# An antibody Fv against the RNA polymerase omega subunit

The starting design was an antibody Fv set against a largely helical face of DNA-directed RNA polymerase subunit omega from Sulfurovum sp.

Target sequence: MRTEQLTAKAMEKVNFDKYLLANAVGKRAEKIANGAEVLLDYDTSGMKYTDIALREIAEGKITVSLEG

Starting design: VH: EVQLVESGGGLVQPGGSLRLSCAASGFTFRYKWMNWVRQAPGKGLEWVGQINDKRNNYTTHYAESVKGRFTISRDDSKNSLYLQMNSLKTEDTAVYYCARFDHERYSLDYWGQGTTVTVSS VL: DIVMTQTPLSLSVTPGQPASISCKSSQSLEDEIGISYLNWVLQKPGQSPQRLIYEASGRDSGVPDRFSGSGSGTDFTLKISRVEAEDVGVYYCMQSYELITFGQGTKLEIK

Backbone model:
Amino acid sequence: MRTEQLTAKAMEKVNFDKYLLANAVGKRAEKIANGAEVLLDYDTSGMKYTDIALREIAEGKITVSLEG
Amino acid sequence: EVQLVESGGGLVQPGGSLRLSCAASGFTFRYKWMNWVRQAPGKGLEWVGQINDKRNNYTTHYAESVKGRFTISRDDSKNSLYLQMNSLKTEDTAVYYCARFDHERYSLDYWGQGTTVTVSS
Amino acid sequence: DIVMTQTPLSLSVTPGQPASISCKSSQSLEDEIGISYLNWVLQKPGQSPQRLIYEASGRDSGVPDRFSGSGSGTDFTLKISRVEAEDVGVYYCMQSYELITFGQGTKLEIK
Repeated sequence: MRTEQLTAKAMEKVNFDKYLLANAVGKRAEKIANGAEVLLDYDTSGMKYTDIALREIAEGKITVSLEG
Repeated sequence: EVQLVESGGGLVQPGGSLRLSCAASGFTFRYKWMNWVRQAPGKGLEWVGQINDKRNNYTTHYAESVKGRFTISRDDSKNSLYLQMNSLKTEDTAVYYCARFDHERYSLDYWGQGTTVTVSS
Repeated sequence: DIVMTQTPLSLSVTPGQPASISCKSSQSLEDEIGISYLNWVLQKPGQSPQRLIYEASGRDSGVPDRFSGSGSGTDFTLKISRVEAEDVGVYYCMQSYELITFGQGTKLEIK
């Protein structure tokens, strides 16, 4: 999946609120950087934590509350 | 509380070598990317390099001014970051800071107090 | 390599008056989401640097609301609505979009 398509899919999950998406990606990346299990079922070695988090949101592995 | 404490600075002659250390506490060091930043006397901040964590294969990145002379390493079992400086030049004289990468904001959030390196005849 | 250019390099301000610092990057700092990874860092006299602003406009914890960041892409501004004596120091913009690069710094003094 191209980076543009991945971001577009993640934006759909947050009703196109870019600040909500950025906060969700950052919060999830920090959780992974504190030892949380990666929720993607393929090899993520070498990926940045923020890239992993974005993919998790885009693929529906992480649900982001639209209320905040 | 997050703490970063640099050590190992001192006086060294041009062409010499020196190894700096940064002791980390108050957070899970092994998951954080870490940076070195320096500041020459009376000058601004200059990024020196970064080392990633194990997931990112401990990949290192360097400013062009130090490539081939400086090596960043880490020991996750000791919560320690290192900077090996070889072939030192007078322009390497600076206070050297370690700084933690903030994965939430994709930024630098915590800095140590710095350690002073003086390269002089 | 992303080059960061600050203006002015020195600023002398009467207490209680506003201050404004400009930062320009040689290329866009905006990611695919639309967030610009521009930071403001303050180094007070004799102290280590400390982060003030992340993501162009986000205030770090404990930073007073008289500090505000704005801008996107390549043009950014830090404003202090009412300068206080404790605000003296050197302000750096710092991009974190691709590795790390600092501007030259802006020295803020009280006159």

Residues are numbered sequentially along each chain; VH and VL mark the binder's. All structures and effects on binding were computed, not measured, and reflect how a prediction model judged the interface.

VH lay over target Gly26 to Gly35 and reached the loop leading to target Lys48 and Tyr49. VL used CDR-L1 to touch target Thr7 and the helix from Lys18 to Ala22.

## CDR-L1, CDR-H1 and the CDR3 loops

In round 1, VL Glu32Leu scored far below the starting design. The glutamate had rested against target Thr7. The leucine variant could not be placed reliably on the target, so no new contacts were available to explain the drop.

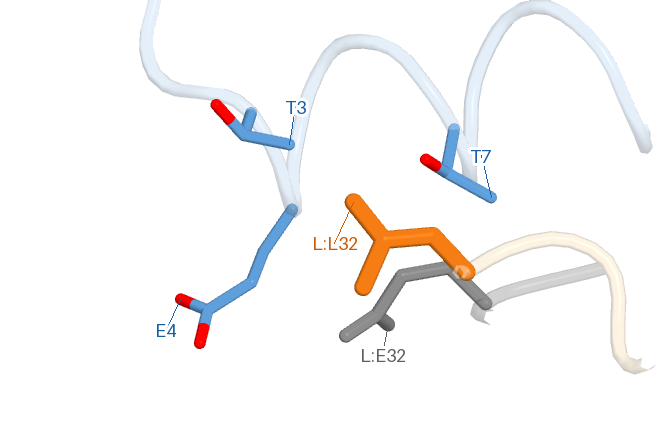
VL Glu32Leu near target Thr3, Glu4 and Thr7, with the old side chain gray, the new one orange and target residues blue. In every panel, a dashed line is a polar contact in that particular model; some don't hold up in repeat predictions, and the text doesn't count them.

Round 2, VH Lys32Arg, raised predicted affinity and became the running best. Arginine kept the salt bridge to target Glu30 but gave up lysine's hydrogen bond to target Asn34. VH His103 and Glu104 gained backbone hydrogen bonds to target Glu30, while VL Gly34 lost its bond to target Lys18. Better seating of CDR-H3 may have outweighed the losses.

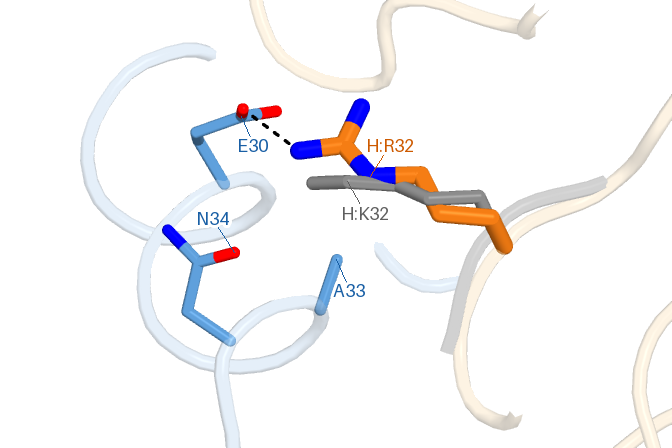
VH Lys32Arg near target Glu30, Ala33 and Asn34.

Round 3 added VH Phe101Leu + VL Glu32Leu + VL Tyr97Asp and scored far above the running best, so all three were carried forward. VL Asp97 formed a salt bridge and a backbone hydrogen bond with target Lys48, where tyrosine had made no lasting contact. VL Leu32 touched target Thr3, as the glutamate by then did, and also reached the nonpolar target Leu54. Neither residue at VH 101 engaged the target consistently.

The pose shifted, bringing VH Trp33 onto target Met47 and Tyr49 and releasing VH Arg55 from target Thr44 and Gly46. No single substitution could be credited, but the contrast with round 1 suggested that the effect of VL Leu32 depended on its context.

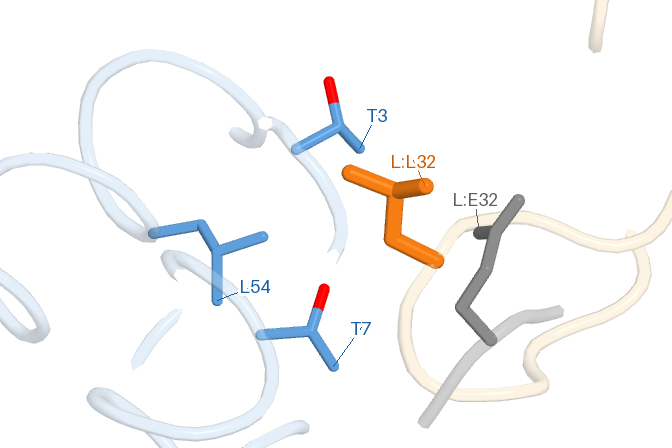
VL Glu32Leu near target Thr3, Thr7 and Leu54.

## The VH loops around target Tyr49

With VH Tyr31Phe + VH Arg55Pro in round 4, predicted affinity was far lower than for the running best. The arginine had hydrogen-bonded to target Tyr49 and the backbone of Ile32 and Ala36. Proline, which has no hydrogen-bond donor, only grazed target Ser45. VH Phe31 still lay against target Ala33 to Gly35 but lacked the earlier backbone bond to Tyr49.

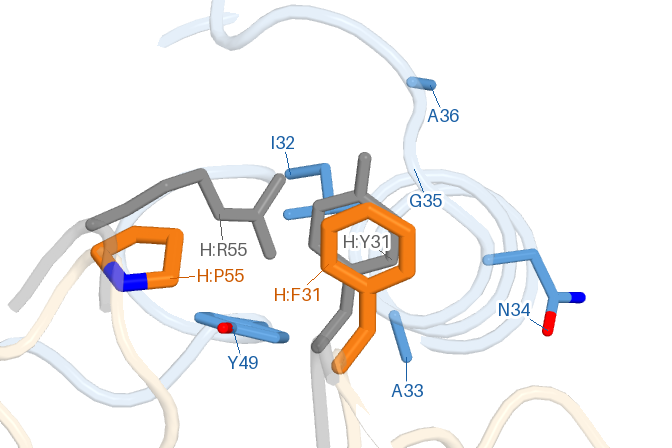
VH Tyr31Phe + VH Arg55Pro near target Ile32 to Ala36 and Tyr49.

VH Arg55Val alone, in round 5, scored below the running best. Valine forfeited the same hydrogen bonds and likewise just brushed target Ser45. This isolated substitution suggested that the position benefited from a long side chain able to donate bonds to backbone carbonyls.

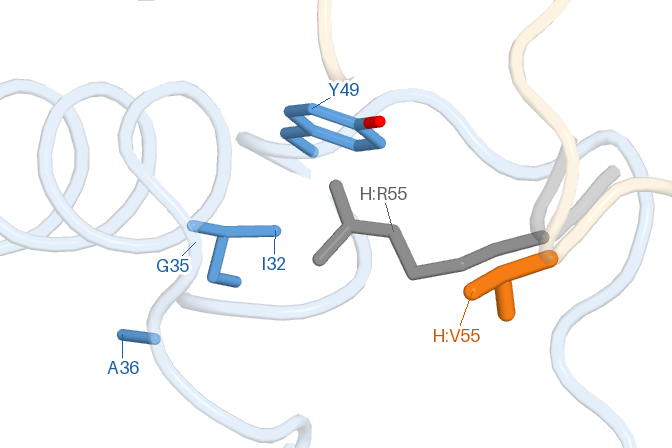
VH Arg55Val near target Ile32, Gly35, Ala36 and Tyr49.

Round 6 paired VH His103Phe + VL Leu32Ser, and predicted affinity fell far below that of the running best. Phenylalanine kept histidine's contacts with target Ala33 and Tyr49, adding Ala29 and a backbone bond to Glu30. Serine traded leucine's packing against target Thr3 and Leu54 for a hydrogen bond to Thr7. VH Trp33 also lost its contact with target Met47 and its bond to Tyr49. The new interactions apparently did not repay these losses.

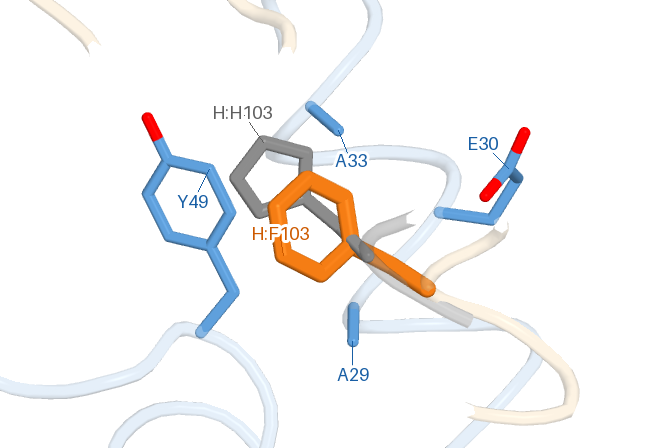
VH His103Phe near target Ala29, Glu30, Ala33 and Tyr49.

In round 7, VH Tyr31Phe + VH Tyr106Phe + VL Ser96Gly scored far below the running best. Local changes were modest: VH Phe31 lost target Asn34, VH Phe106 kept target Lys48 and added Thr50, and VL 96 remained at the fringe of target Lys48. However, VH Trp33 came away from target Met47 and Tyr49, so these small substitutions may have acted by unsettling another part of the interface.

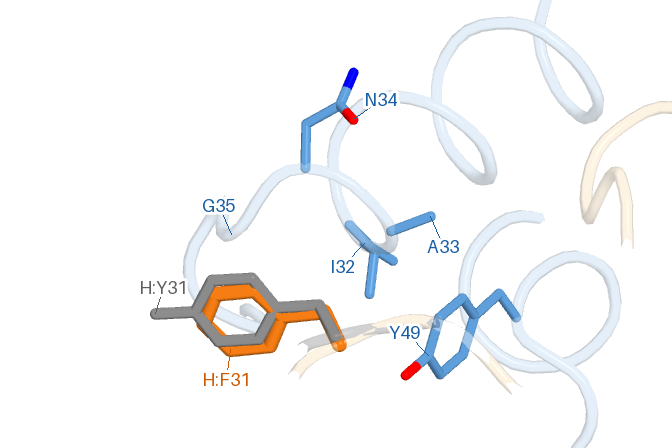
VH Tyr31Phe near target Ile32 to Gly35 and Tyr49.

Round 8, VH Trp33His + VL Leu32Asn, gave much lower predicted affinity than the running best. Tryptophan had covered target Met47 and Tyr49 and hydrogen-bonded to the latter, whereas the smaller histidine held no stable contact. Asparagine retained target Thr3 but lost Leu54. Both substitutions removed nonpolar surface, a plausible cost that could not be divided between them.

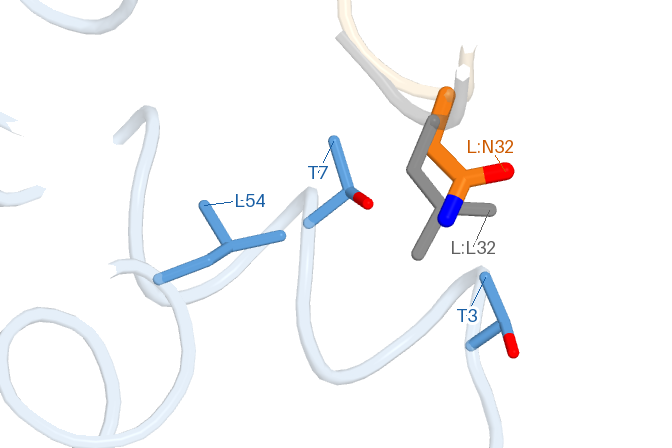
VL Leu32Asn near target Thr3, Thr7 and Leu54.

## The interface rim and the target's charged residues

Round 9 introduced VL Gly34Arg + VL Ser96Met, which scored far below the running best. Where glycine had made no regular contact, arginine put a positive charge beside target Lys18, probably a repulsive pairing. Methionine, like serine, only skimmed target Lys48. VL Leu32 also slipped off target Leu54.

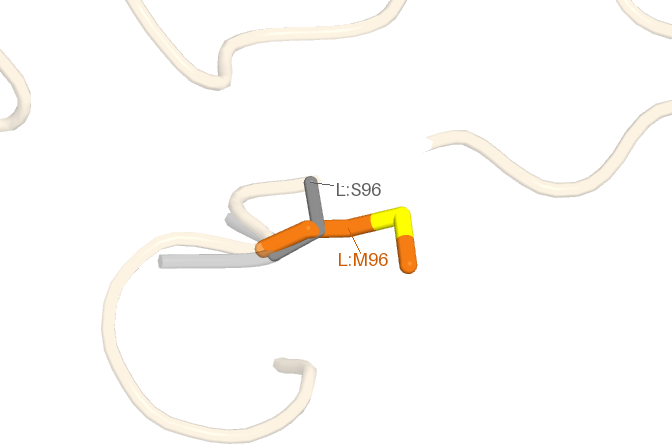
VL Ser96Met, with no target residue close enough to be drawn.

For VH Asn56Lys + VL Tyr37Arg in round 10, predicted affinity was lower than for the running best. Lysine replaced asparagine's bond to the backbone of target Gly46 with bonds to the backbone of Thr44 and Met47, and lay against Gly46 and Met47. VL Arg37 lost tyrosine's faint contact with target Thr50. VH Trp33 lost target Met47 and its bond to Tyr49, perhaps because the lysine competed for the same loop.

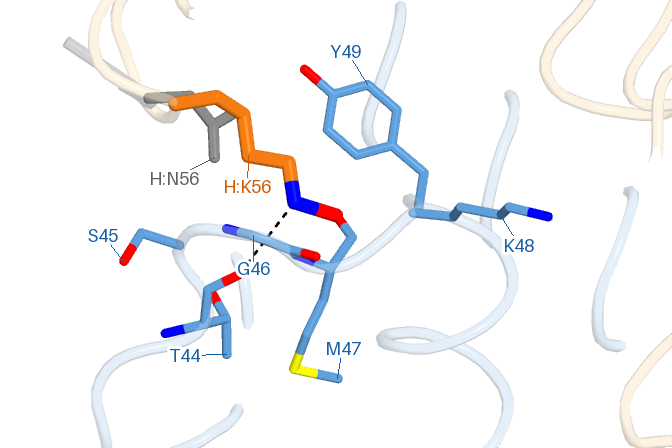
VH Asn56Lys near target Thr44 to Tyr49.

Round 11 combined VH Glu104Lys + VL Tyr37Phe + VL Asp97Asn and scored below the running best. Lysine stayed against target Gly26 and removed a like-charge pairing with Glu30, while VL 37 remained marginal. VL Asn97 kept the backbone bond to target Lys48 but, being neutral, lost the salt bridge. That loss, along with VL Ile33 leaving target Ala22, may have outweighed the relief of repulsion.

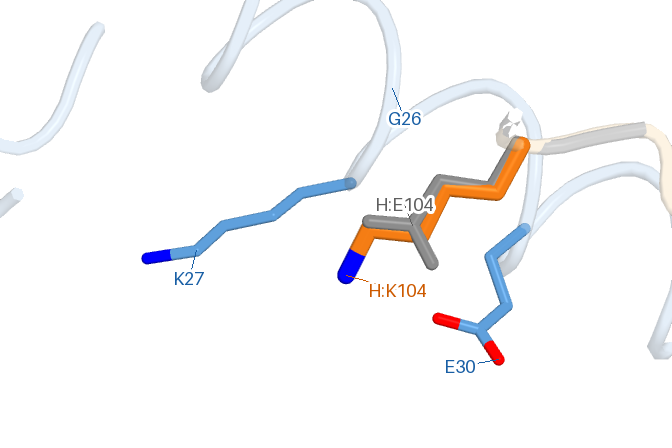
VH Glu104Lys near target Gly26, Lys27 and Glu30.

In round 12, VL Ile35Val + VL Tyr37Arg scored above the running best, and both were carried forward. The shorter valine eased away from target Ala22, and arginine, like tyrosine, scarcely met target Thr50. Nearby, VL Leu32 gained a backbone hydrogen bond to target Thr7, and VL Ile33 reached target Val25. The benefit probably came from CDR-L1 settling differently. Given round 10, VL Arg37 could not be called helpful in itself.

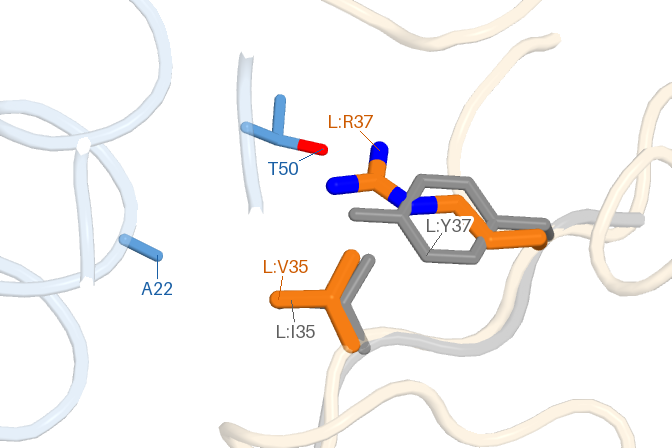
VL Ile35Val + VL Tyr37Arg near target Ala22 and Thr50.

Round 13, VH Leu101Phe + VL Asp97His, lowered predicted affinity relative to the new running best. Histidine lost both the salt bridge and the backbone bond to target Lys48, while VH 101 still made no sustained contact. VH Trp33 left target Met47 and Tyr49, and VH Arg55 returned to target Thr44 and Gly46. This resembled the starting arrangement, suggesting that one or both substituted positions helped set the pose.

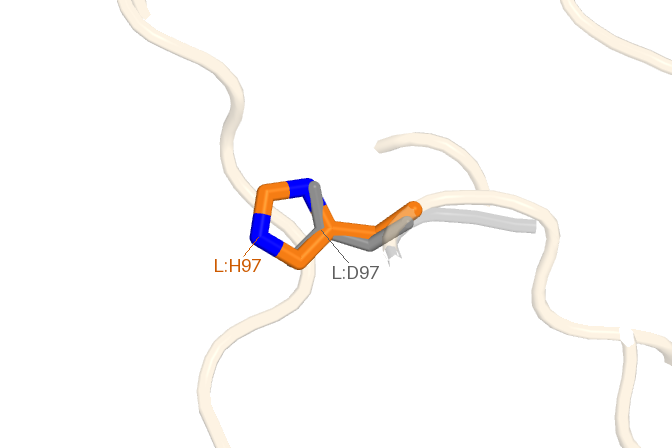
VL Asp97His, with the old binder laid onto the new pose and no target residue close enough to be drawn.

## The target's Met47 loop and the helices facing CDR-L1

VH Trp33Leu + VH Asn56His + VL Leu32Trp, in round 14, scored below the running best. VH Leu33 kept none of tryptophan's contacts with target Met47, Lys48 and Tyr49. Histidine bonded to the backbone of target Met47 instead of Gly46 and leaned on Ser45 and Tyr49. VL Trp32 retained target Leu54 but lost the bond to Thr7, and the VL Asp97 salt bridge disappeared. As in round 8, removing the large ring at VH 33 was a likely contributor.

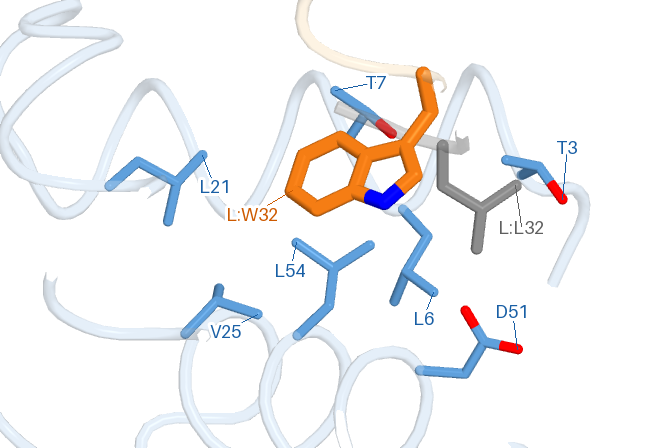
VL Leu32Trp near target residues including Thr3, Thr7, Val25 and Leu54.

In round 15, VL Gly34Asp left predicted affinity essentially unchanged, and the running best stood. Aspartate formed a salt bridge with target Lys18, which glycine had hardly touched. Meanwhile, VL Leu32 lost its bond to target Thr7 and VL Asp97 its salt bridge to target Lys48, so gain and losses may have cancelled.

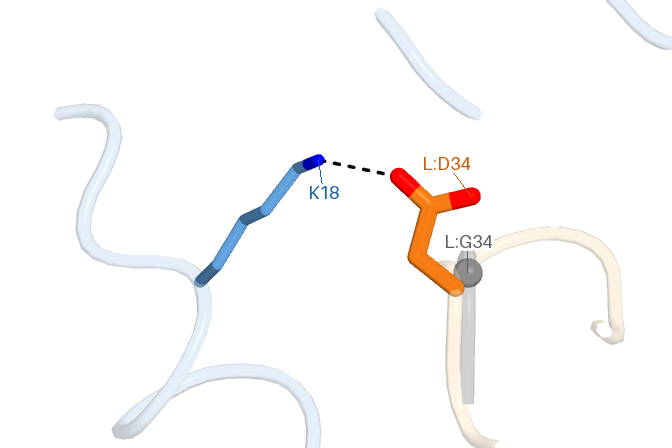
VL Gly34Asp near target Lys18.

## The whole interface

The best design overall came from round 12. It carried VH Lys32Arg + VH Phe101Leu + VL Glu32Leu + VL Ile35Val + VL Tyr37Arg + VL Tyr97Asp, scored far above the start and had a confidently predicted interface.

Final design: VH: EVQLVESGGGLVQPGGSLRLSCAASGFTFRYRWMNWVRQAPGKGLEWVGQINDKRNNYTTHYAESVKGRFTISRDDSKNSLYLQMNSLKTEDTAVYYCARLDHERYSLDYWGQGTTVTVSS VL: DIVMTQTPLSLSVTPGQPASISCKSSQSLEDLIGVSRLNWVLQKPGQSPQRLIYEASGRDSGVPDRFSGSGSGTDFTLKISRVEAEDVGVYYCMQSDELITFGQGTKLEIK

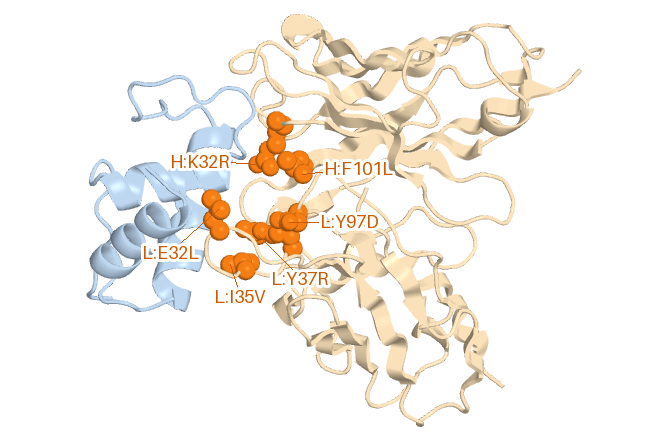
The whole final complex, with the target pale blue, the binder pale orange and side chains that differ from the start as orange spheres.

The predictions favored a binder that enclosed target Lys48 and Tyr49. This called for a large aromatic residue at VH 33, a long hydrogen-bond donor at VH 55 and a carboxylate at VL 97, with VH Tyr31, His103 and Tyr106 alongside. Facing target Glu30, arginine was preferred to lysine at VH 32. Of these preferences, only those at VH 32 and VH 55 rested on single substitutions. In the final pose, aliphatic side chains at VL 32 and VL 33 suited the nonpolar patch of target Leu21, Ala22, Val25 and Leu54.

The predictions disfavored variants that shrank VH Trp33 or Arg55, removed the charge of VL Asp97, replaced VL Leu32 with a small polar residue or put a positive charge beside target Lys18. They also gave no reward for added contacts that came at the expense of the hold on target Met47, Lys48 and Tyr49.